Interviewer: What is the target, and where does the binder sit?

Designer: It is the protein component of ribonuclease P from Chloroflexota. The binder, a nanobody, lies against a strand and the neighboring helices and loops. All structures and binding effects here are computed from modelled interfaces, not measured.

Interviewer: Numbering runs sequentially along each chain, without an antibody scheme.

The target is: MEKKFRLRKSKDFLQFRSGRKTYSDQLLRILFRFNCTSFSRVGFSVGKNVGNAVTRNRIKRRLREIVVLSDLLSSFQGDLIIIAKPNSGKSSFDDIRNSLISLVKRI

The starting nanobody is: QVQLQESGGGLVQAGGSLRLSCAASGSHFGIDAMGWYRQAPGKQRELVAVIVNGKPRLADSVKGRFTISRDNAKNTVYLQMDSLRPEDTAVYYCNALQFGDEIEAYWGQGTQVTVSS

The predicted pose of the binder on its target:
């Protein structure tokens, strides 16, 4: 499936209202907002300060894999934005996974 | 919006088997992953199994006893549960994921599985 051609974009996804929670460590920052819908959304923000395009795409792919293959989706009901910090571009998959799991547990 | 309908739960004696089914409907886009979570009384919901691009992943606690499969034509995921134990007693929830710029995660209403000793 060509994901680039999906038309689904949430106009409100990355615009959090009051009630937003923020947690961070050396590798990642997360923004969380509870929602009352029947589904959760997970967004990824990997800026140019993390590395070149190859590095940014690799980090985004790793974060998506962690979300899909772990208990993280069961840990919250709401909208989550995962923001990569510069150090994540140089970090191992396991370090990134442990960071994300630790941060989501604080929700 | 994706809608999920689970079936196949019930009461079974330890050592027995159950097969859960979950059919997905209501989306113009394909479903990229489907899976099962469970929640026992007083515990947090935990991942049991997920299948992505035909590739299954099972939790360590159920490996060798449970099998996940998917019929892409019917958008239906199955969880075959063999050698059931009382600790497998839980509400089992179907999960479906759509990938895009963001992941959207959808949940079923749950089906009760009770394993008696």
């Amino acid at each position: 499936m060509e994901k680039k051609f999906r038309l689904r974009k949430s106009k409100d996804f990355l615009q959090f209202r009051s009630g937003r929670k923020t947690y961070s460590d050396q590798l990642l920052r997360i923004l969380f907002r509870f929602n009352c819908t029947s589904f959760s959304r997970v967004g990824f923000s990997v800026g140019k300060n993390v590395g070149n395009a190859v590095t940014r795409n690799r980090i985004k792919r790793r974060l998506r894999e962690i979300v899909v293959l772990s208990d993280l989706l069961s840990s919250f009901q709401g909208d989550l934005i995962i923001i990569a910090k510069p150090n994540s571009g140089k970090s191992s998959f396991d370090d990134i996974r442990n960071s994300l799991i630790s941060l989501v547990k604080r929700i | 919006q994706v809608q999920l309908q689970e079936s196949g739960g019930g009461l079974v004696q330890a050592g027995g088997s159950l097969r859960l089914s979950c059919a997905a409907s209501g989306s113009h886009f394909g479903i990229d992953a489907m899976g099962w979570y469970r929640q026992a009384p007083g515990k947090q919901r935990e991942l049991v199994a997920v299948i992505v691009n035909g590739k299954p992943r099972l939790a360590d606690s159920v490996k060798g006893r449970f099998t996940i499969s998917r019929d892409n034509a019917k958008n239906t995921v199955y969880l075959q549960m063999d050698s059931l134990r009382p600790e497998d007693t839980a509400v089992y929830y179907c999960n479906a994921l759509q990938f895009g710029d963001e992941i959207e995660a959808y949940w079923g209403q749950g089906t009760q599985v009770t394993v008696s000793s």

Round one changes binder F to H at position 99 and Y to N at position 106, both in the CDR3 loop. What happens?

Designer: F99 rests on target V68, and Y106 on target F39. The pair is predicted to weaken binding greatly. No reliable pose emerges, perhaps because two hydrophobic contacts suffer at once.

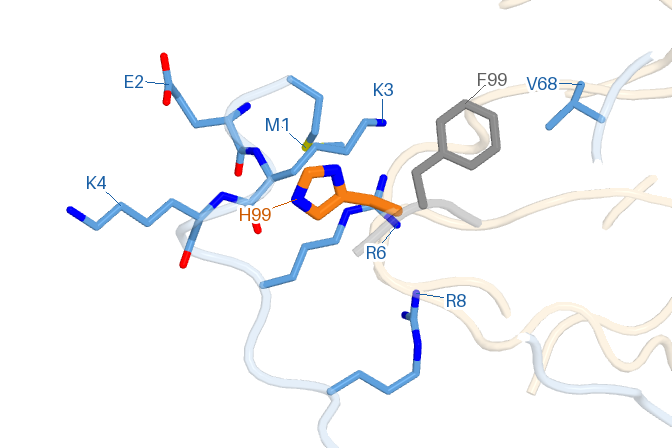
F to H at position 99, overlaid on the earlier pose near target V68, with the old side chain gray, the new orange and the target blue. Only one of the repeated predictions is pictured each time, with dashes for its possible hydrogen bonds; only those that persist from model to model count as bonds in the text.

Interviewer: What about L to S at position 97 with Y to R at position 106?

Designer: L97, also in CDR3, touches target V68 and L73, while Y106 meets F39. This is computed to be unfavorable. R106 keeps its contact and binder E104 gains target R41, but serine seems too small and polar for leucine's patch.

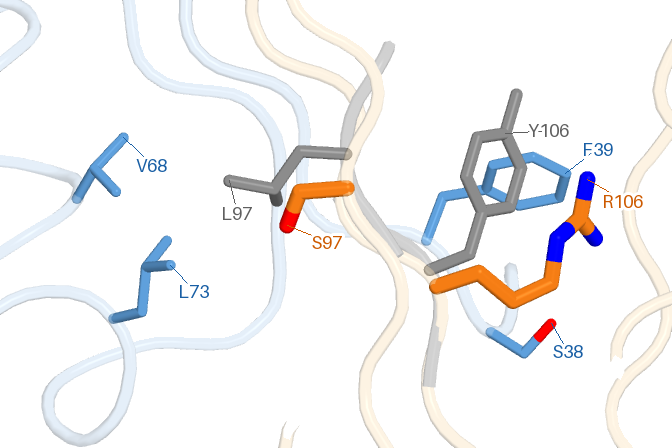
L to S at position 97 and Y to R at position 106, near target F39, V68 and L73.

Interviewer: And D to N at position 32 with I to L at position 103?

Designer: D32, in CDR1, has no stable contact. I103 forms a backbone hydrogen bond with target V42 and touches F44, R64 and V67. Binding is predicted to weaken. N32 stays clear, and L103 keeps the bond and F44 but trades R64 and V67 for packing on V42. Either mutation could be responsible.

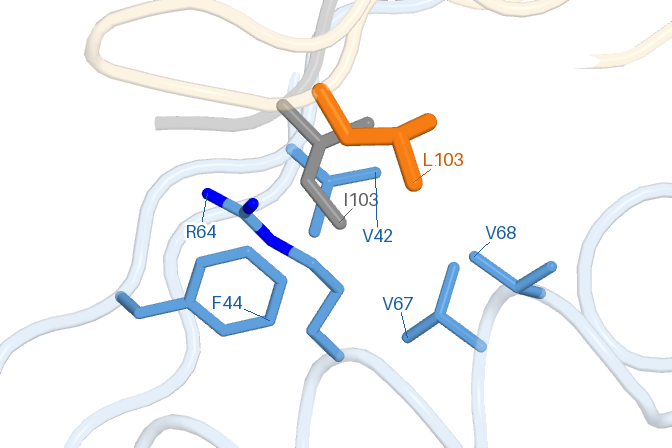
I to L at position 103, near target V42 and F44.

Interviewer: Suppose I to L at position 103 comes with E to V at position 104?

Designer: I103 sits as before, and E104 only grazes target F39, S40 and R41. This pair is predicted to strengthen binding and becomes the best design so far. L103 behaves as in the last round, while V104 settles against F39 and R41. Valine, nonpolar and suited to strands, is the likelier contributor.

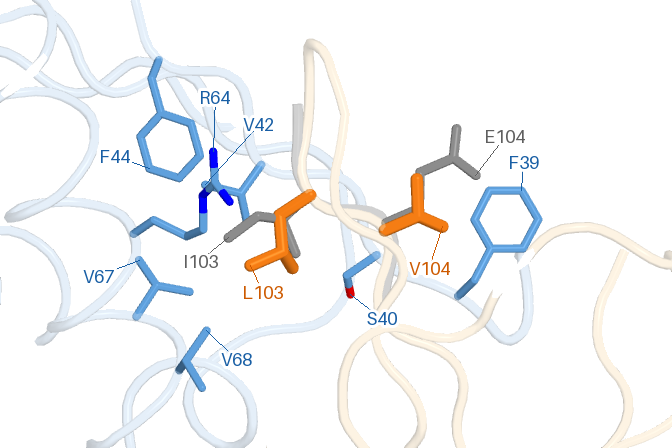
I to L at position 103 and E to V at position 104, near target F39 and V42.

Interviewer: From there, D to E at position 101 and E to D at position 102?

Designer: In CDR3, D101 brushes target K4, and E102 touches L7 and R41. Predicted binding is about unchanged, so neither is kept. E101 forms a salt bridge with target R8, and D102 hydrogen bonds to L7's backbone, gains that may only repay the cost of shedding water.

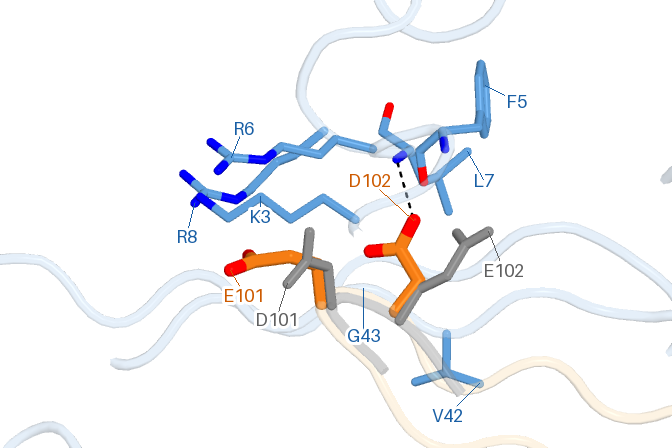
D to E at position 101 and E to D at position 102, near target L7 and R8.

Interviewer: How about F to T at position 99 and L to P at position 103?

Designer: F99 covers target R64 and V68, and L103 engages V42 and F44. The result is computed to be highly unfavorable, with no dependable pose. Proline lacks an amide hydrogen and may disrupt the backbone pairing, though losing the ring could also matter.

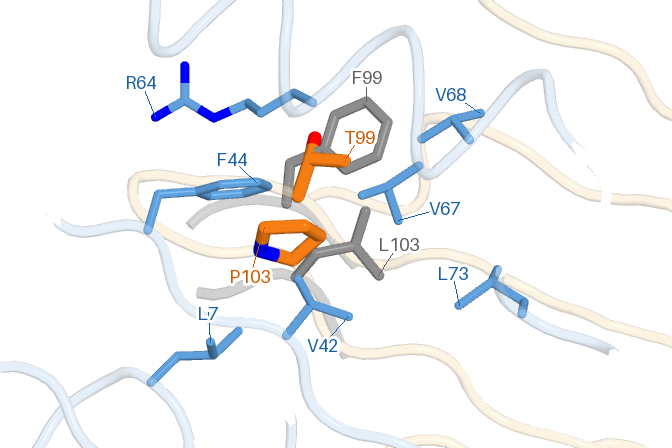
F to T at position 99 and L to P at position 103, near target V42 and V68.

Interviewer: Next is R to I at position 57 with Y to G at position 106.

Designer: R57, in CDR2, leans on target L69, and Y106 on F39. These mutations are predicted to weaken binding sharply. The pose is uncertain, but glycine removes a ring and may loosen CDR3.

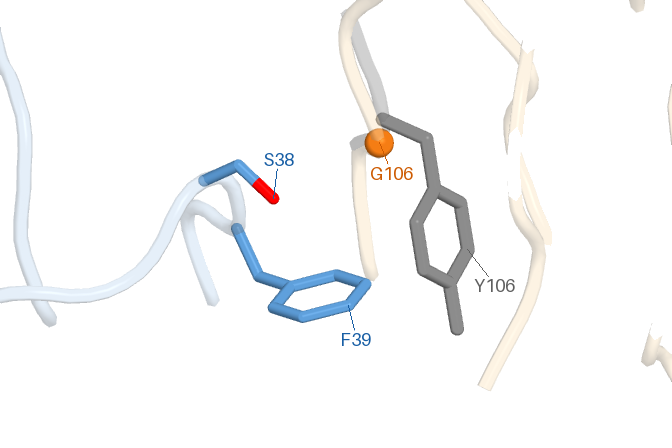
Y to G at position 106, near target F39.

Interviewer: And R to Y at position 57 with E to F at position 102?

Designer: R57 touches target L69, and E102 touches L7 and R41. This round is computed to be favorable, and both mutations carry forward. Y57 stays on L69, while F102 lies against L7, V42 and G43. Rings plausibly suit these nonpolar surfaces better than charges do, though neither mutation is tested alone.

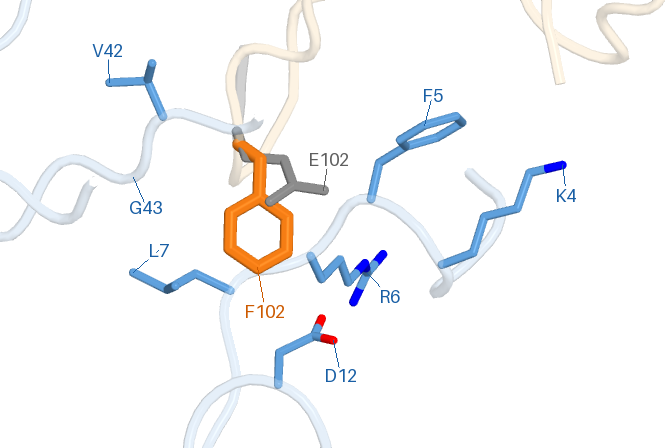
E to F at position 102, near target L7, V42 and G43.

Interviewer: What of F to A at position 29 and Y to E at position 57?

Designer: F29, in CDR1, contacts target E2, and Y57 contacts L69. The pair is predicted to weaken binding. A29 loses its contact, and E57 still meets L69, where a charge probably fits less well.

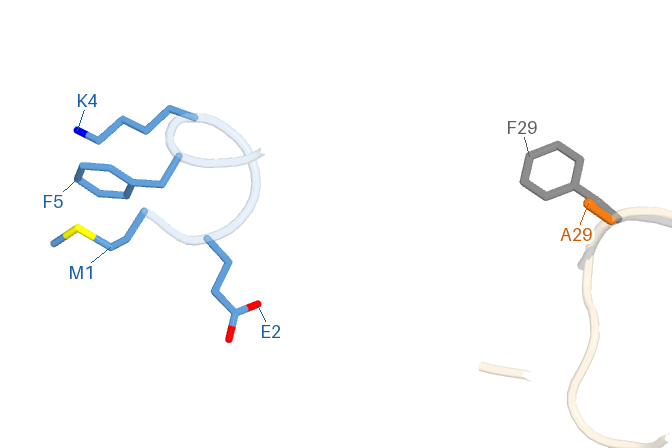
F to A at position 29, near target E2.

Interviewer: Then G to S at position 100 with F to L at position 102?

Designer: G100 skims target R64, while F102 lies on L7, V42 and G43. The change is computed to be unfavorable. S100 reaches target R6, L102 meets R8, F13 and V42, and binder L103 gains packing, so the contacts offer no clear explanation.

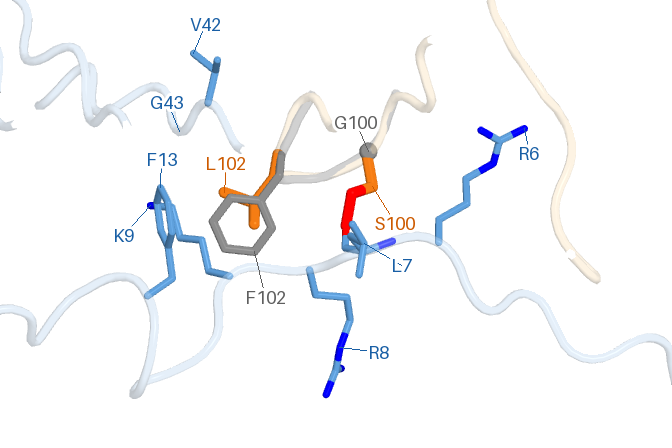
G to S at position 100 and F to L at position 102, near target R6 and F13.

Interviewer: How do F to Y at position 29 and D to N at position 101 fare?

Designer: F29 touches target E2, and D101 grazes R6 and L7. They are computed to be roughly neutral and are not kept. Y29 leaves E2 and N101 merely brushes target K4 and F5, suggesting that both positions are peripheral.

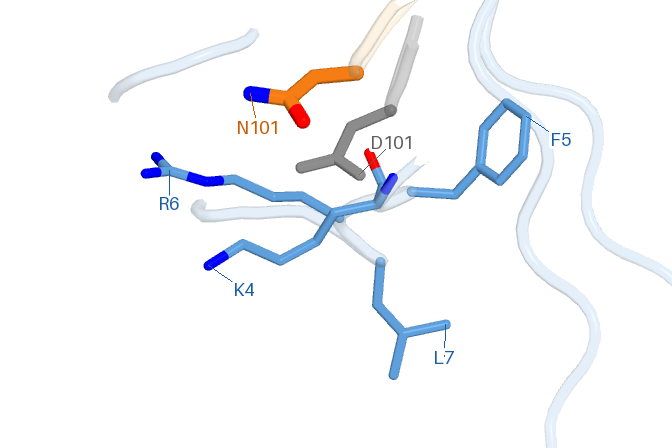
D to N at position 101, near target K4 and F5.

Interviewer: And F to Y at position 102 with L to S at position 103?

Designer: F102 meets target L7, V42 and G43, and L103 pairs with V42. Binding is predicted to weaken severely, leaving no trustworthy pose. Serine can still make backbone bonds, so the missing hydrophobic side chain is a suspect, as is tyrosine's added hydroxyl.

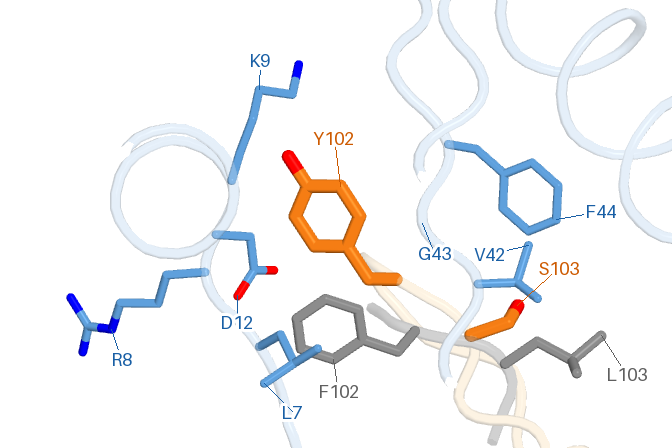
F to Y at position 102 and L to S at position 103, near target L7 and V42.

Interviewer: What follows from V to F at position 50 and F to I at position 99?

Designer: V50, in CDR2, hardly reaches target V68 and L69, while F99 covers R64 and V68. This is computed to be strongly unfavorable. F50 now presses on V68 and L69, but I99 only skims its partners, and binder F29 and L47 lose contacts. Isoleucine may lack the ring's reach, or F50 may crowd its neighbors.

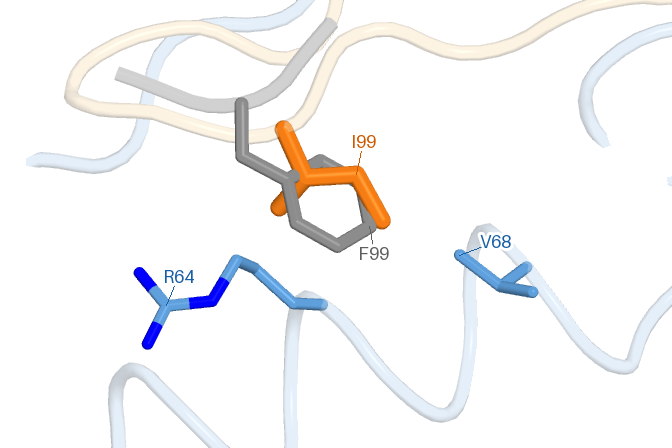
F to I at position 99, near target R64 and V68.

Interviewer: Take F to L at position 29 with Y to N at position 106.

Designer: F29 rests on target E2, and Y106 on F39. Together the mutations are predicted to weaken binding. L29 loses contact, N106 scarcely reaches F39, and binder V104 slips off target R41. Lost packing along that stretch is a plausible cause.

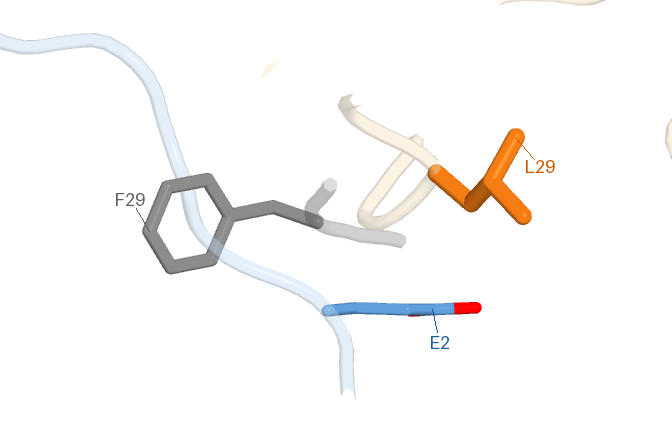
F to L at position 29 near target E2, with the old binder overlaid on the new pose.

Interviewer: What about L to V at position 97 and F to P at position 102?

Designer: L97 touches target V68 and L73, and F102 touches L7, V42 and G43. Predicted binding stays about level, and neither is adopted. V97 makes only faint contact, but P102 finds target F13 and R41, and binder L103 regains target F44, which may compensate.

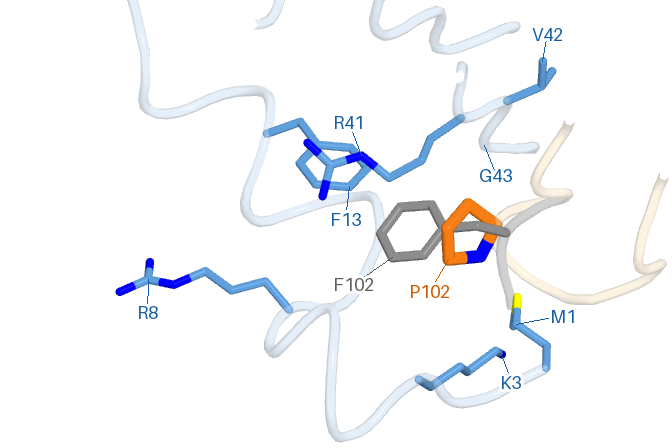
F to P at position 102, near target F13 and R41.

Interviewer: And F to G at position 99 with L to M at position 103?

Designer: F99 covers target R64 and V68, and L103 pairs with V42. The combination is computed to be very unfavorable, without a convincing pose. Methionine remains hydrophobic, so the lost ring seems the likelier cause.

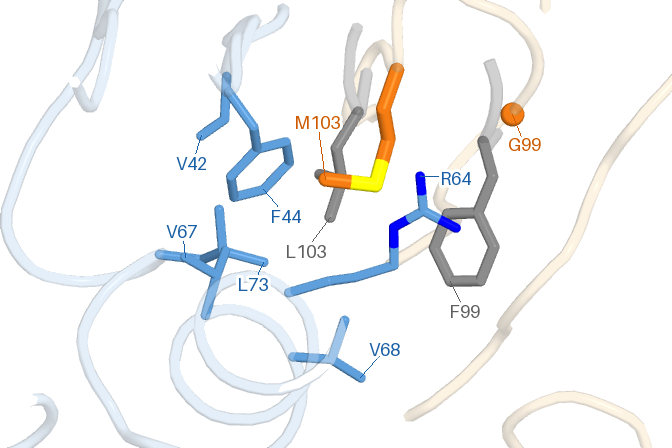
F to G at position 99 and L to M at position 103, overlaid on the earlier pose near target V42 and V68.

Interviewer: Now F to N at position 102 with Y to T at position 106?

Designer: F102 lies on target L7, V42 and G43, and Y106 on F39. This round is predicted to weaken binding. N102 hydrogen bonds to L7's backbone, but T106 just grazes F39. The new bond apparently cannot make up for the lost packing.

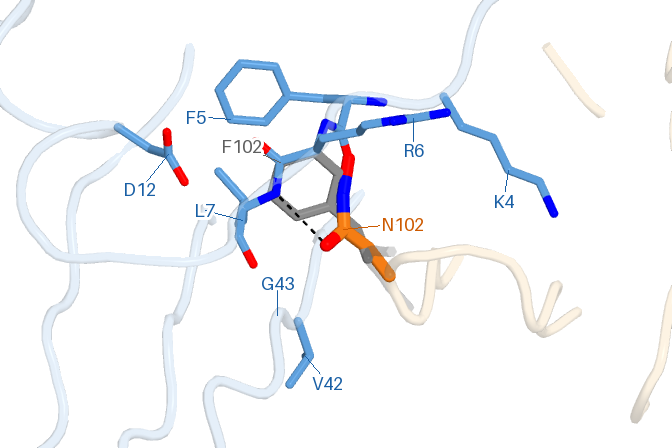
F to N at position 102, near target R6, L7 and V42.

Interviewer: How about F to E at position 29 and Y to R at position 57?

Designer: F29 meets target E2, and Y57 meets L69. The pair is computed to be unfavorable. E29 has no stable contact, possibly repelled by E2, while R57 still touches L69 but may suit it less than tyrosine.

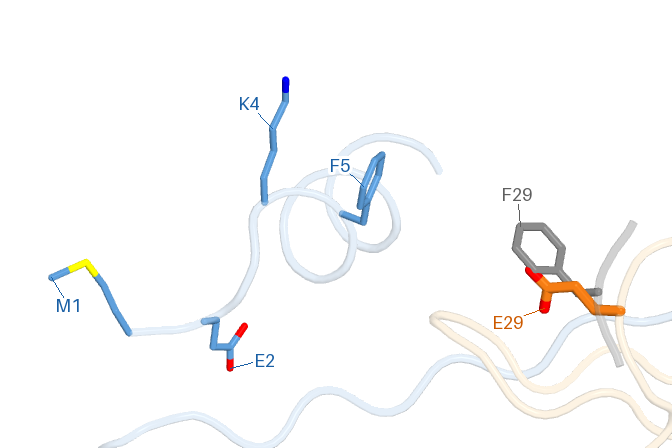
F to E at position 29, near target E2.

Interviewer: And G to P at position 30 with V to Y at position 52?

Designer: Neither G30 in CDR1 nor V52 in CDR2 consistently touches the target. The mutations are predicted to strengthen binding, and both are kept. Y52 reaches target V68 and L69, and binder L103 gains target V67. The larger ring probably covers more of the helix, though P30, still out of contact, may help by stiffening its loop.

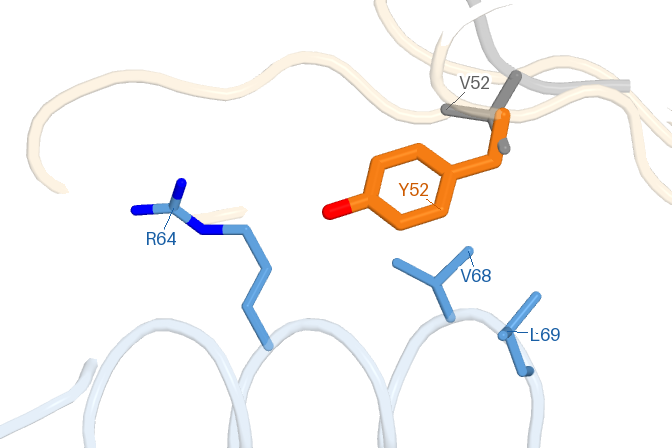
V to Y at position 52, near target V68 and L69.

Interviewer: Which design is best overall?

Designer: That one, which carries P30, Y52, Y57, F102, L103 and V104. Its interface is confidently modelled, and it is predicted to bind far more strongly than the start.

Its sequence is: QVQLQESGGGLVQAGGSLRLSCAASGSHFPIDAMGWYRQAPGKQRELVAVIYNGKPYLADSVKGRFTISRDNAKNTVYLQMDSLRPEDTAVYYCNALQFGDFLVAYWGQGTQVTVSS

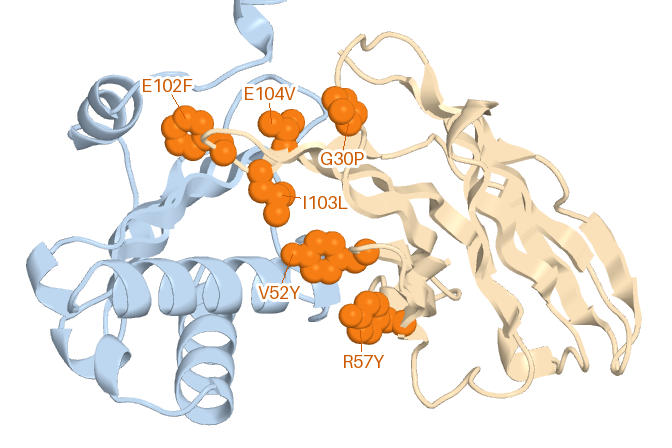
The final complex, with the target pale blue, the binder pale orange and mutated side chains as orange spheres.

Interviewer: So what does this target want from a binder?

Designer: The predictions favor a CDR3 that pairs with the target strand, through backbone bonds from binder L103 and A105 to target V42 and S40. Nonpolar side chains suit binder positions 103 and 104, with tyrosine at 106 against target F39. Phenylalanine suits 102, although proline appears tolerated.

They also favor covering target V68, L69 and L73 with binder L97 and aromatic rings at 52, 57 and 99. Framework residues Y37, R45, L47 and W107 hold target D71, L73 and S74, but are never varied.

Because the mutations come in pairs, individual roles are inferred. Still, the predictions argue against losing the rings at binder 99 or 106, placing serine or proline at 103, putting a charge at 57, or relying on new polar bonds to replace hydrophobic packing.